Nanobody edits against a bacterial acyl carrier protein

The target is a bacterial acyl carrier protein, a small helical protein of the family that carries growing acyl chains between enzymes.

Target sequence: MMTAVEDRIYRVVSDIMGVPVGEINDESSPDTIAAWESLSHISLVLGLEAEFGISLDPEDVLEMLSVGLIKTILSEKVAA

Starting nanobody: QVQLQESGGGLEQAGDSLRLSCAASGLTLSKDSIGWFRQAPGKEREFVAYITRRRGITYYTNSVKGRFTISRDNAKNTVYLQMNSLKPEDTAVYYCARHTGYGLPLRAEYYDYWGQGTQVTVSS

Folding the sequences together gives this model.
């Protein structure tokens, strides 16, 4: 079962990377999505900050290397 | 001054295992994000593995996922690359490097300190 947080993450990734949401999964990453490169990564970070009303520091950004890792990091930020 | 030194390379047969070490001076490896790259003759350096400083998150290029493991021993100020199920395609000089703190860690241009490399050769 996909959580509301997971669904929102997938939609932001889909919007920023231009990939249908149904093709997004926890293994989605810069290795699997061609549009996912350094500039779009910054756009994704900004999109996630806006979506969840949070602040991601540079170390969080460096650890967001897949959708699965993004879910882990965001769960820490939302719970805090 | 920051210096990184790889060790543990050698000649192996396909299917064997090998552990590389990356020892640091001038920095504390537990406070830095460290990557392993490799370079085969005539090719560009390619990303192999990465470990982050805060959470210790590990990330691997697809060709080594499930076979290689990056780890860190903070007490020894050393990062390791455990390489299992070696293939002839793994033959390369292996480098450890420190990530600058910006840019995607899969790109060598975002690393500012590099070791001199250690040769790994895998025969069929």
């Amino acid at each position: 079962m996909m959580t509301a947080v997971e669904d929102r993450i997938y939609r932001v990734v889909s919007d920023i990377m231009g990939v249908p949401v149904g093709e997004i999964n926890d293994e989605s990453s810069p290795d699997t999505i061609a549009a996912w490169e350094s500039l779009s990564h910054i756009s994704l970070v900004l999109g996630l900050e806006a979506e969840f009303g949070i602040s991601l520091d540079p170390e969080d950004v460096l650890e967001m290397l897949s959708v699965g890792l993004i879910k882990t990091i965001l769960s820490e930020k939302v719970a805090a | 001054q920051v210096q990184l030194q790889e060790s543990g390379g050698g000649l192996e047969q396909a299917g064997d295992s090998l552990r590389l070490s990356c020892a640091a001076s001038g920095l504390t490896l537990s406070k830095d994000s460290i990557g392993w790259f490799r370079q085969a003759p005539g090719k560009e350096r390619e990303f192999v593995a990465y470990i982050t400083r805060r959470r210790g998150i590990t990330y691997y290029t697809n060709s080594v996922k499930g076979r290689f493991t990056i780890s860190r021993d903070n007490a020894k100020n050393t990062v390791y690359l455990q390489m299992n199920s070696l293939k002839p395609e793994d033959t390369a000089v292996y480098y450890c490097a420190r990530h600058t703190g910006y840019g995607l860690p899969l790109r060598a241009e975002y690393y500012d300190y590099w070791g001199q490399g250690t040769q790994v050769t895998v025969s069929s």

The site combines an acidic helical stretch (E59, D60 and E63, with D57 and E76 nearby), hydrophobic residues including L62, L65 and L69, and a neighbouring region running from S29 to H41. The nanobody starts with CDR2 against the acidic stretch and CDR3 reaching from L62 across to P30 and H41. Numbering is sequential along each chain and follows no antibody scheme.

Every structure and binding outcome here is computed rather than measured. Each candidate is made from the working design, the best so far, and compared with it.

1. The first candidate changes R to T at position 53 in CDR2, and predicted binding is about the same. Arginine lies against the target's E59 and forms a salt bridge with it. Threonine keeps only a backbone hydrogen bond there, while the binder's Y110 adds packing on the target's S38. This particular salt bridge seems dispensable. The starting nanobody remains the working design.

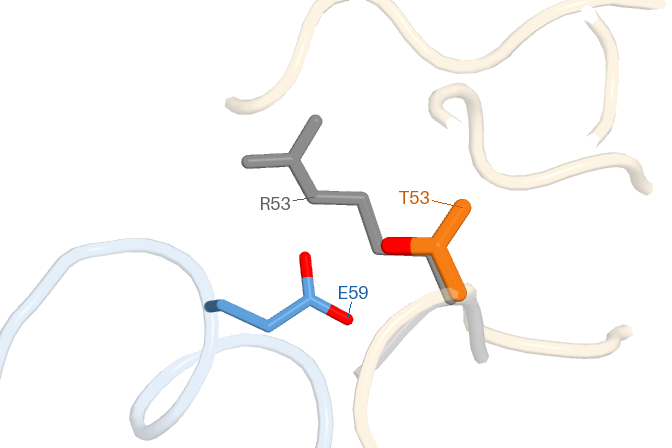
R to T at position 53 beside the target's E59, with the old side chain gray, the new one orange and target residues blue. These views use one predicted model apiece and draw its polar contacts as dashes; the discussion ignores those that don't recur across predictions.

2. Changing G to T at position 101 in CDR3 leaves predicted binding essentially unchanged. Both residues only graze the target's L62, so the added side chain apparently fits without finding anything useful to do. G101 stays.

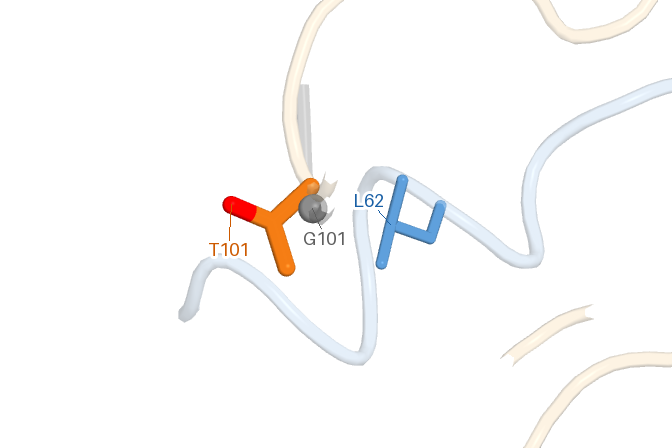
G to T at position 101, with the target's L62.

3. With Y to N at position 50 and I to F at position 57, both in CDR2, predicted binding is stronger. Asparagine largely gives up the tyrosine's contact with the target's L65, and the binder's L104 leaves the target's S38. Phenylalanine, however, keeps the isoleucine's contacts with the target's E63 and L69 and extends to T72 and I73. A broad ring covering more of this helical surface is the likelier source of the gain, although the edits come together. Both enter the working design.

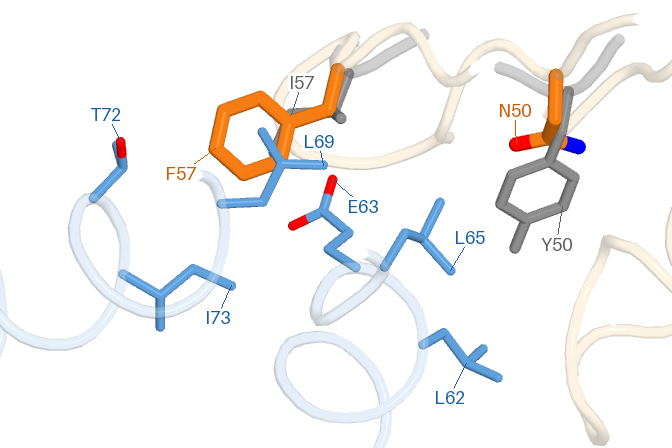
I to F at position 57 and Y to N at position 50, with the target's L62, E63, L65, L69, T72 and I73.

4. Two CDR3 edits, H to W at position 99 and L to Q at position 104, give weaker predicted binding. Tryptophan rests on the target's L62 just as histidine does. Leucine spans the target's P30, E37 and H41, whereas glutamine retains only P30. That loss suggests a nonpolar side chain fills this spot better, though the bulkier W99 could share the blame. Neither edit is kept.

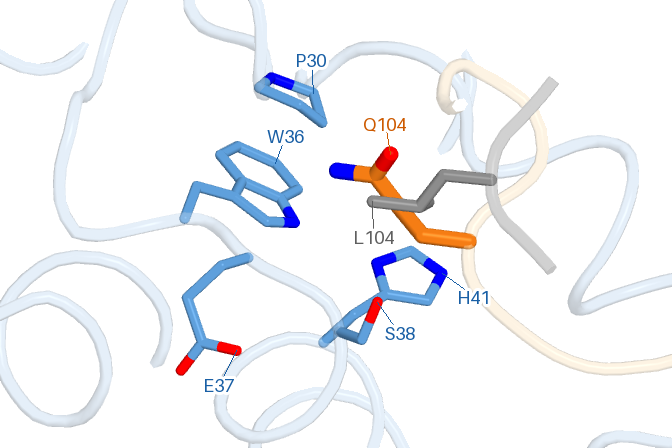
L to Q at position 104, with the target's P30, W36, E37, S38 and H41.

5. This candidate has R to K at position 54, and predicted binding holds level. Lysine reproduces the arginine's salt bridges to the target's D57 and D60 and its contact with E59, while coming close to the like-charged K77 of the target. Either long, positive side chain seems to serve here. The working design keeps R54.

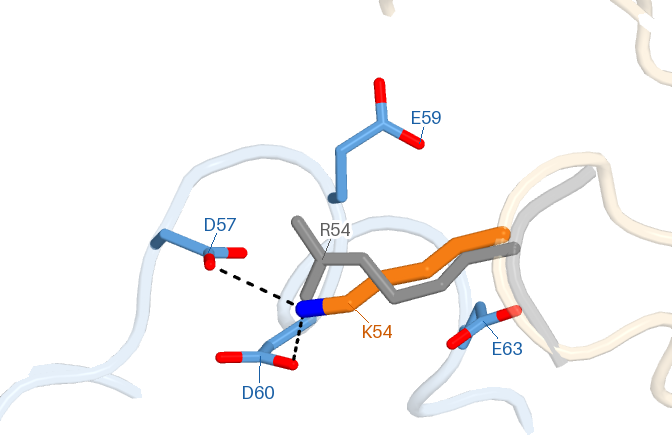
R to K at position 54, with the target's D57, E59, D60 and E63.

6. Predicted binding weakens with R to Y at position 54 and Y to Q at position 59. The complex cannot be placed reliably, so only the old contacts are informative. Tyrosine lacks the charge with which R54 pairs with the target's D57 and D60. Glutamine lacks the ring of Y59, which lies against the target's S29 and L65 and presents a hydroxyl to S29. Either loss could matter, and both edits are dropped.

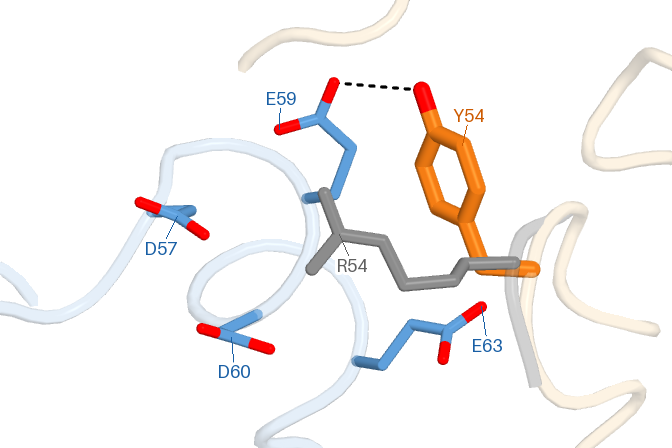
R to Y at position 54, with the target's D57, E59, D60 and E63.

7. On its own, F to M at position 57 makes predicted binding weaker. Methionine still reaches the target's L69, T72 and I73, but loses E63. Hydrophobic character alone appears insufficient: the flat, rigid ring probably covers this surface more completely than a flexible chain can. F57 stays.

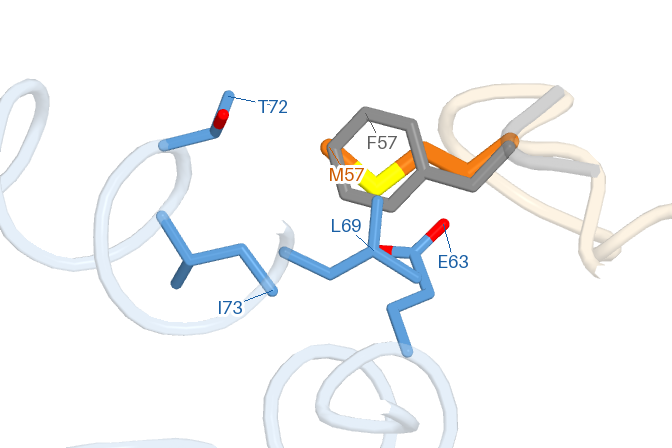
F to M at position 57, with the target's E63, L69, T72 and I73.

8. Pairing N to G at position 50 with Y to F at position 59 makes no appreciable difference to predicted binding. Asparagine only brushes the target's L65, and glycine has no consistent contact. Phenylalanine gives up the tyrosine's hydrogen bond and packing with the target's S29 but stays on L65. In this setting, the ring at 59 seems to matter more than its hydroxyl. The working design is unchanged.

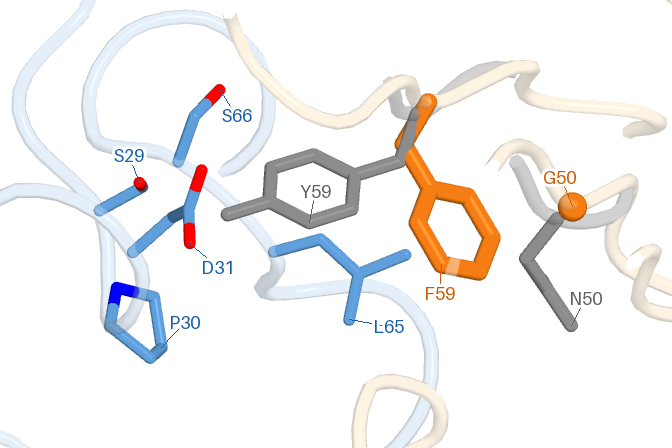
Y to F at position 59 and N to G at position 50, with the target's S29, P30, D31, L65 and S66.

9. With R to N at position 54 and Y to E at position 59, predicted binding is much weaker. No dependable binding geometry emerges. Asparagine cannot replace the salt bridges to the target's D57 and D60, and glutamate trades the ring on the target's L65 for a negative charge near its D31. Repulsion may explain why this pair fares worse than the neutral pair in candidate 6. Both edits are discarded.

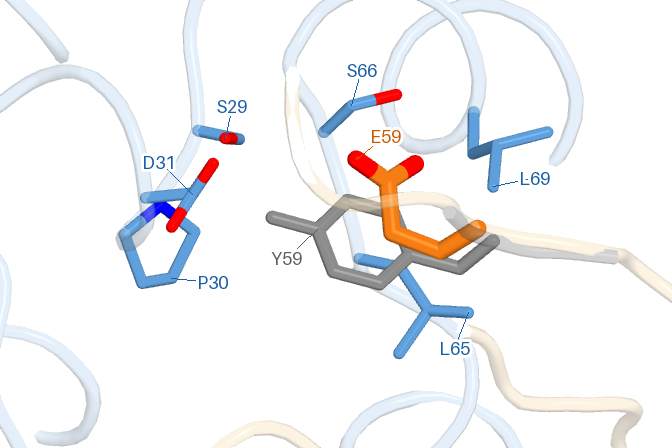
Y to E at position 59, with the target's S29, P30, D31, L65, S66 and L69.

10. Changing R to W at position 53 and P to F at position 105 makes predicted binding much stronger. Tryptophan stays against the target's E59, with a hydrogen bond replacing the salt bridge. In CDR3, proline touches only the target's L65, whereas phenylalanine bridges L65 and P30, plausibly filling the nonpolar space between them. Other binder residues adjust: T52 gains the target's L65, Y59 gains D31 and L104 regains S38, while H99 loses L62. This candidate alone cannot divide the credit, and both edits join the working design.

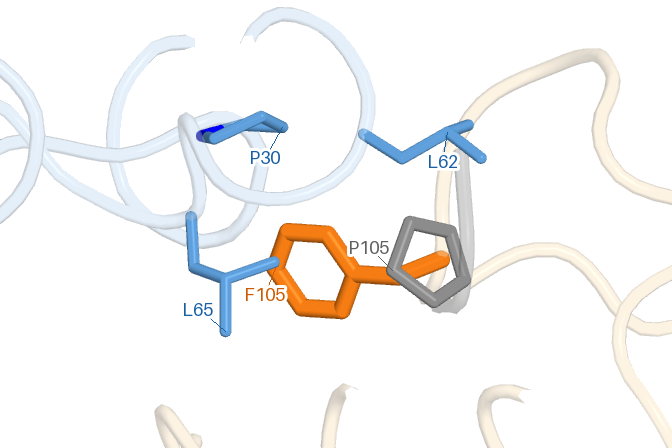
P to F at position 105, with the target's P30, L62 and L65.

11. The edits F to Y at position 57 and L to E at position 104 leave predicted binding far weaker. The model finds no trustworthy arrangement of the complex. Tyrosine adds a hydroxyl to the ring that covers the target's L69, T72 and I73. Glutamate puts a negative charge where leucine lies among the target's P30, E37, S38 and H41. A charge beside E37 looks the more disruptive change, but that is an inference. Neither is kept.

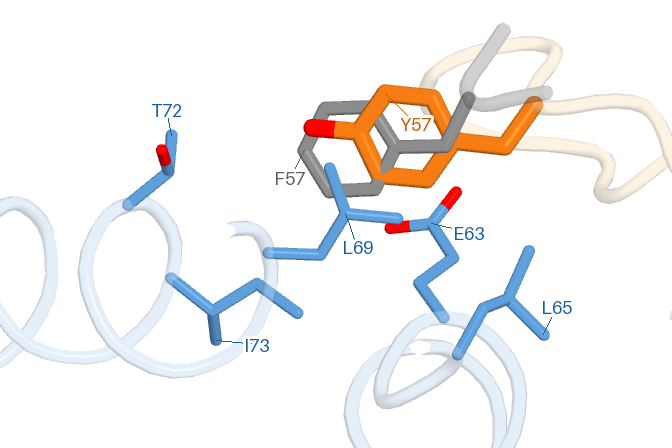
F to Y at position 57, with the target's E63, L65, L69, T72 and I73.

12. Here F goes back to P at position 105, and predicted binding is much weaker. Proline contacts the target's L62 and L65 but does not reach P30. The binder's T52 loses the target's L65 and W53 loses its hydrogen bond to E59, and a new salt bridge from R54 to E59 does not compensate. Since W53 is still present, this isolates F105 as a major contributor to the gain in candidate 10. F105 is retained.

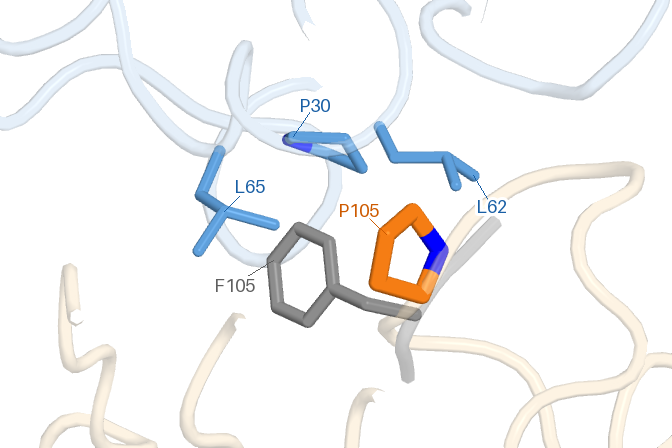
F to P at position 105, with the target's P30, L62 and L65.

13. Predicted binding is far weaker after T to I at position 52 and F to S at position 57. The placement of the nanobody is uncertain. Isoleucine lacks the hydroxyl with which threonine can hydrogen-bond to the target's E63, and serine is too small to cover the surface from E63 to I73. Both edits plausibly loosen CDR2, and both are dropped.

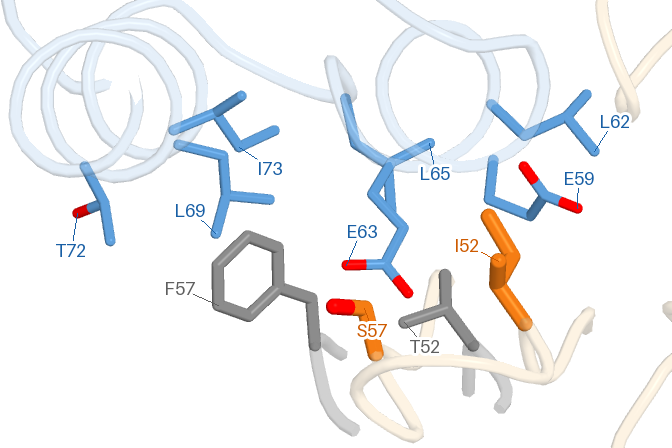
F to S at position 57 and T to I at position 52, with the target's E59, L62, E63, L65, L69, T72 and I73.

14. Combining T to G at position 52 with L to R at position 106 also gives much weaker predicted binding. Again the structure is too uncertain to interpret. Glycine removes the side chain that meets the target's E63 and L65. Arginine replaces a leucine lying on the target's P30 and D31, and any attraction to D31 is evidently not enough to rescue the pair. T52 and L106 remain.

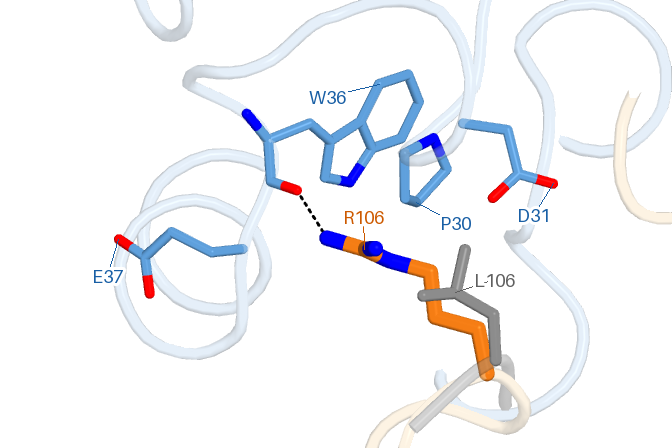
L to R at position 106, with the target's P30, D31, W36 and E37.

15. The next candidate carries G to L at position 101 and F to H at position 105, and its predicted binding is weaker. Leucine makes real contact with the target's L62, which glycine only skims. Histidine keeps the target's L65 but loses P30, and the binder's T52 comes off L65. These losses echo candidate 12, suggesting that a smaller, more polar ring cannot stand in for phenylalanine. Neither edit carries forward.

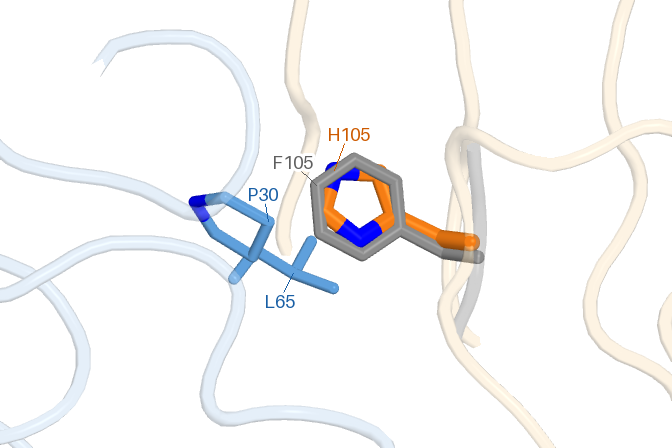
F to H at position 105, with the target's P30 and L65.

16. A single edit, Y to R at position 59, makes predicted binding much weaker. Arginine keeps the hydrogen bond to the target's S29 and the contact with L65, and adds a salt bridge to D31. The cost appears elsewhere: the binder's T52 loses the target's L65, L104 loses S38, and F105 shifts from P30 to L62. The binder's R55 also comes near the target's positive K77. The aromatic ring may support the surrounding packing in a way that a new charge pair cannot. Y59 stays.

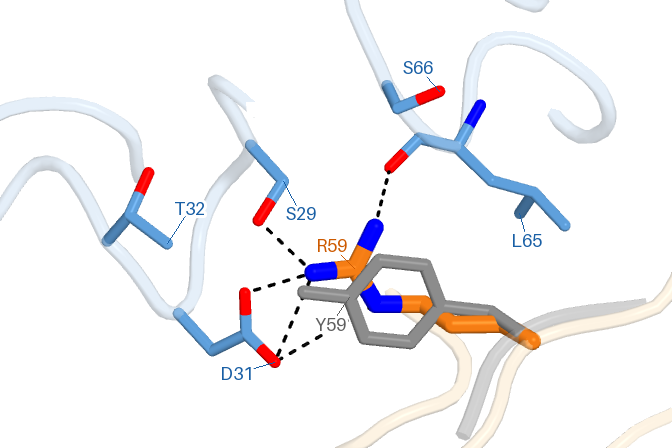
Y to R at position 59, with the target's S29, D31, T32, L65 and S66.

17. With R to L at position 54 and G to H at position 103, predicted binding is far weaker. Leucine lies on the target's E59 and E63, with a backbone hydrogen bond to E63, but the salt bridges to D57 and D60 are gone. The binder's W53 also loses its hydrogen bond to E59, and R55 its salt bridge to E63. Position 103 merely swaps a glancing contact with the target's L62 for one with S38. The lost charge is the likelier cause, and both edits are discarded.

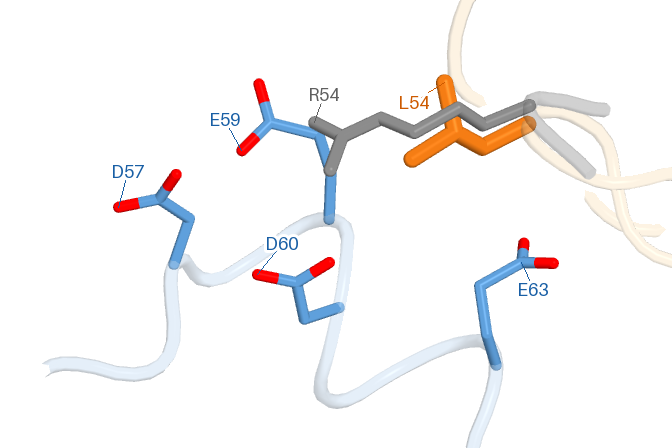
R to L at position 54, with the target's D57, E59, D60 and E63.

18. Making G to E at position 56 together with Y to F at position 59 yields much weaker predicted binding. Phenylalanine keeps the packing on the target's S29, D31 and L65 but loses the hydrogen bond to S29. The binder's T52 and F105 lose the target's L65 and P30 respectively, while H99 regains L62. Because F59 is tolerated in candidate 8, albeit in a different background, suspicion falls on E56. Like glycine it scarcely meets the target's E63, but it brings a like charge nearby and may restrict the loop's backbone. Neither edit is kept.

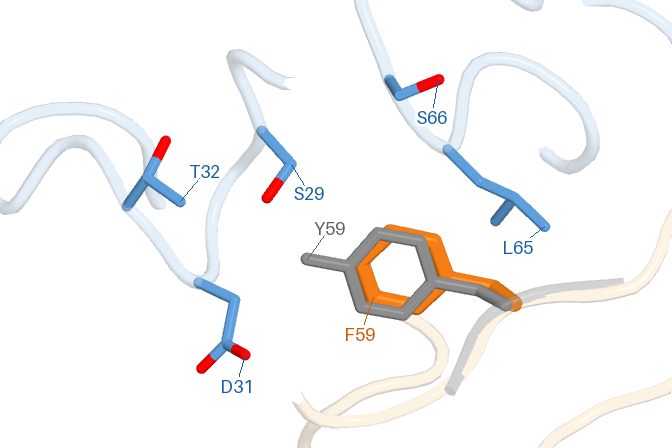
Y to F at position 59, with the target's S29, D31, T32, L65 and S66.

19. Changing T to F at position 58 in CDR2 makes predicted binding stronger. Both side chains sit at the fringe of the target's L65 and L69, so the contacts do not explain the gain. An indirect effect on the neighbouring binder residues F57 and Y59 is possible but unproven. The edit enters the working design.

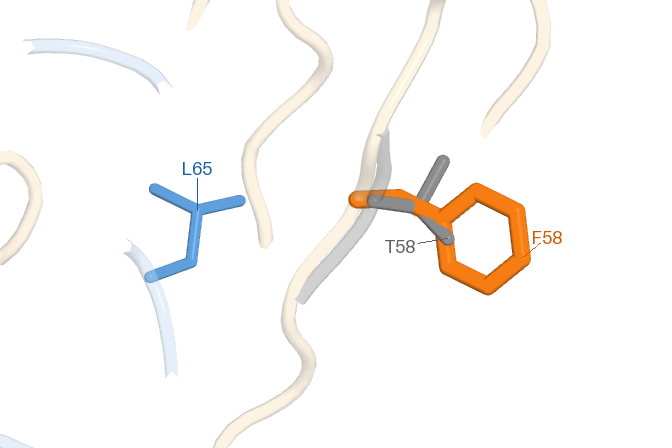
T to F at position 58, with the target's L65.

Candidate 19 is the best design overall, with much stronger predicted binding than the start and a confidently modelled interface. It carries N50, W53, F57, F58 and F105.

Final nanobody: QVQLQESGGGLEQAGDSLRLSCAASGLTLSKDSIGWFRQAPGKEREFVANITWRRGFFYYTNSVKGRFTISRDNAKNTVYLQMNSLKPEDTAVYYCARHTGYGLFLRAEYYDYWGQGTQVTVSS

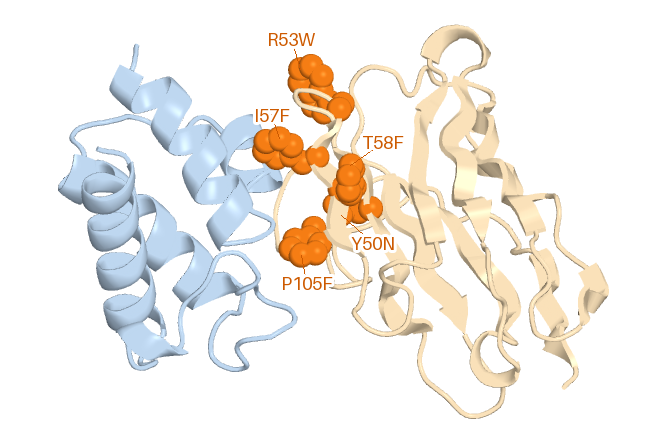
The whole final complex, with the target pale blue, the binder pale orange and side chains that differ from the start as orange spheres.

The predictions favor a binder that combines aromatic packing with well-placed positive charge. Binder F105 bridges the target's P30 and L65, and F57 covers E63, L69, T72 and I73; single edits support phenylalanine at both. Position 59 seems to need an aromatic ring against the target's L65. Leucines at 104 and 106 flank the target's P30, and phenylalanine is favored at 58 for reasons that remain unclear.

On the acidic side, the predictions favor arginine or lysine at binder position 54, facing the target's D57 and D60. T52 hydrogen-bonds to the target's E63, and R55, never edited, pairs with D60, E63 and E76. Position 53 can lie against the target's E59 without a charge. At the edges, binder Y110 hydrogen-bonds to the target's S38, and framework K65 pairs with the target's E27.

The predictions disfavor smaller or more flexible replacements for the rings at 57 and 105, and arginine at 59, despite its salt bridge. On the less certain evidence of paired edits, they also argue against removing the charge at 54, replacing T52, making 104 or 106 polar, and placing glutamate at 56, 59 or 104, close to the target's own acidic residues.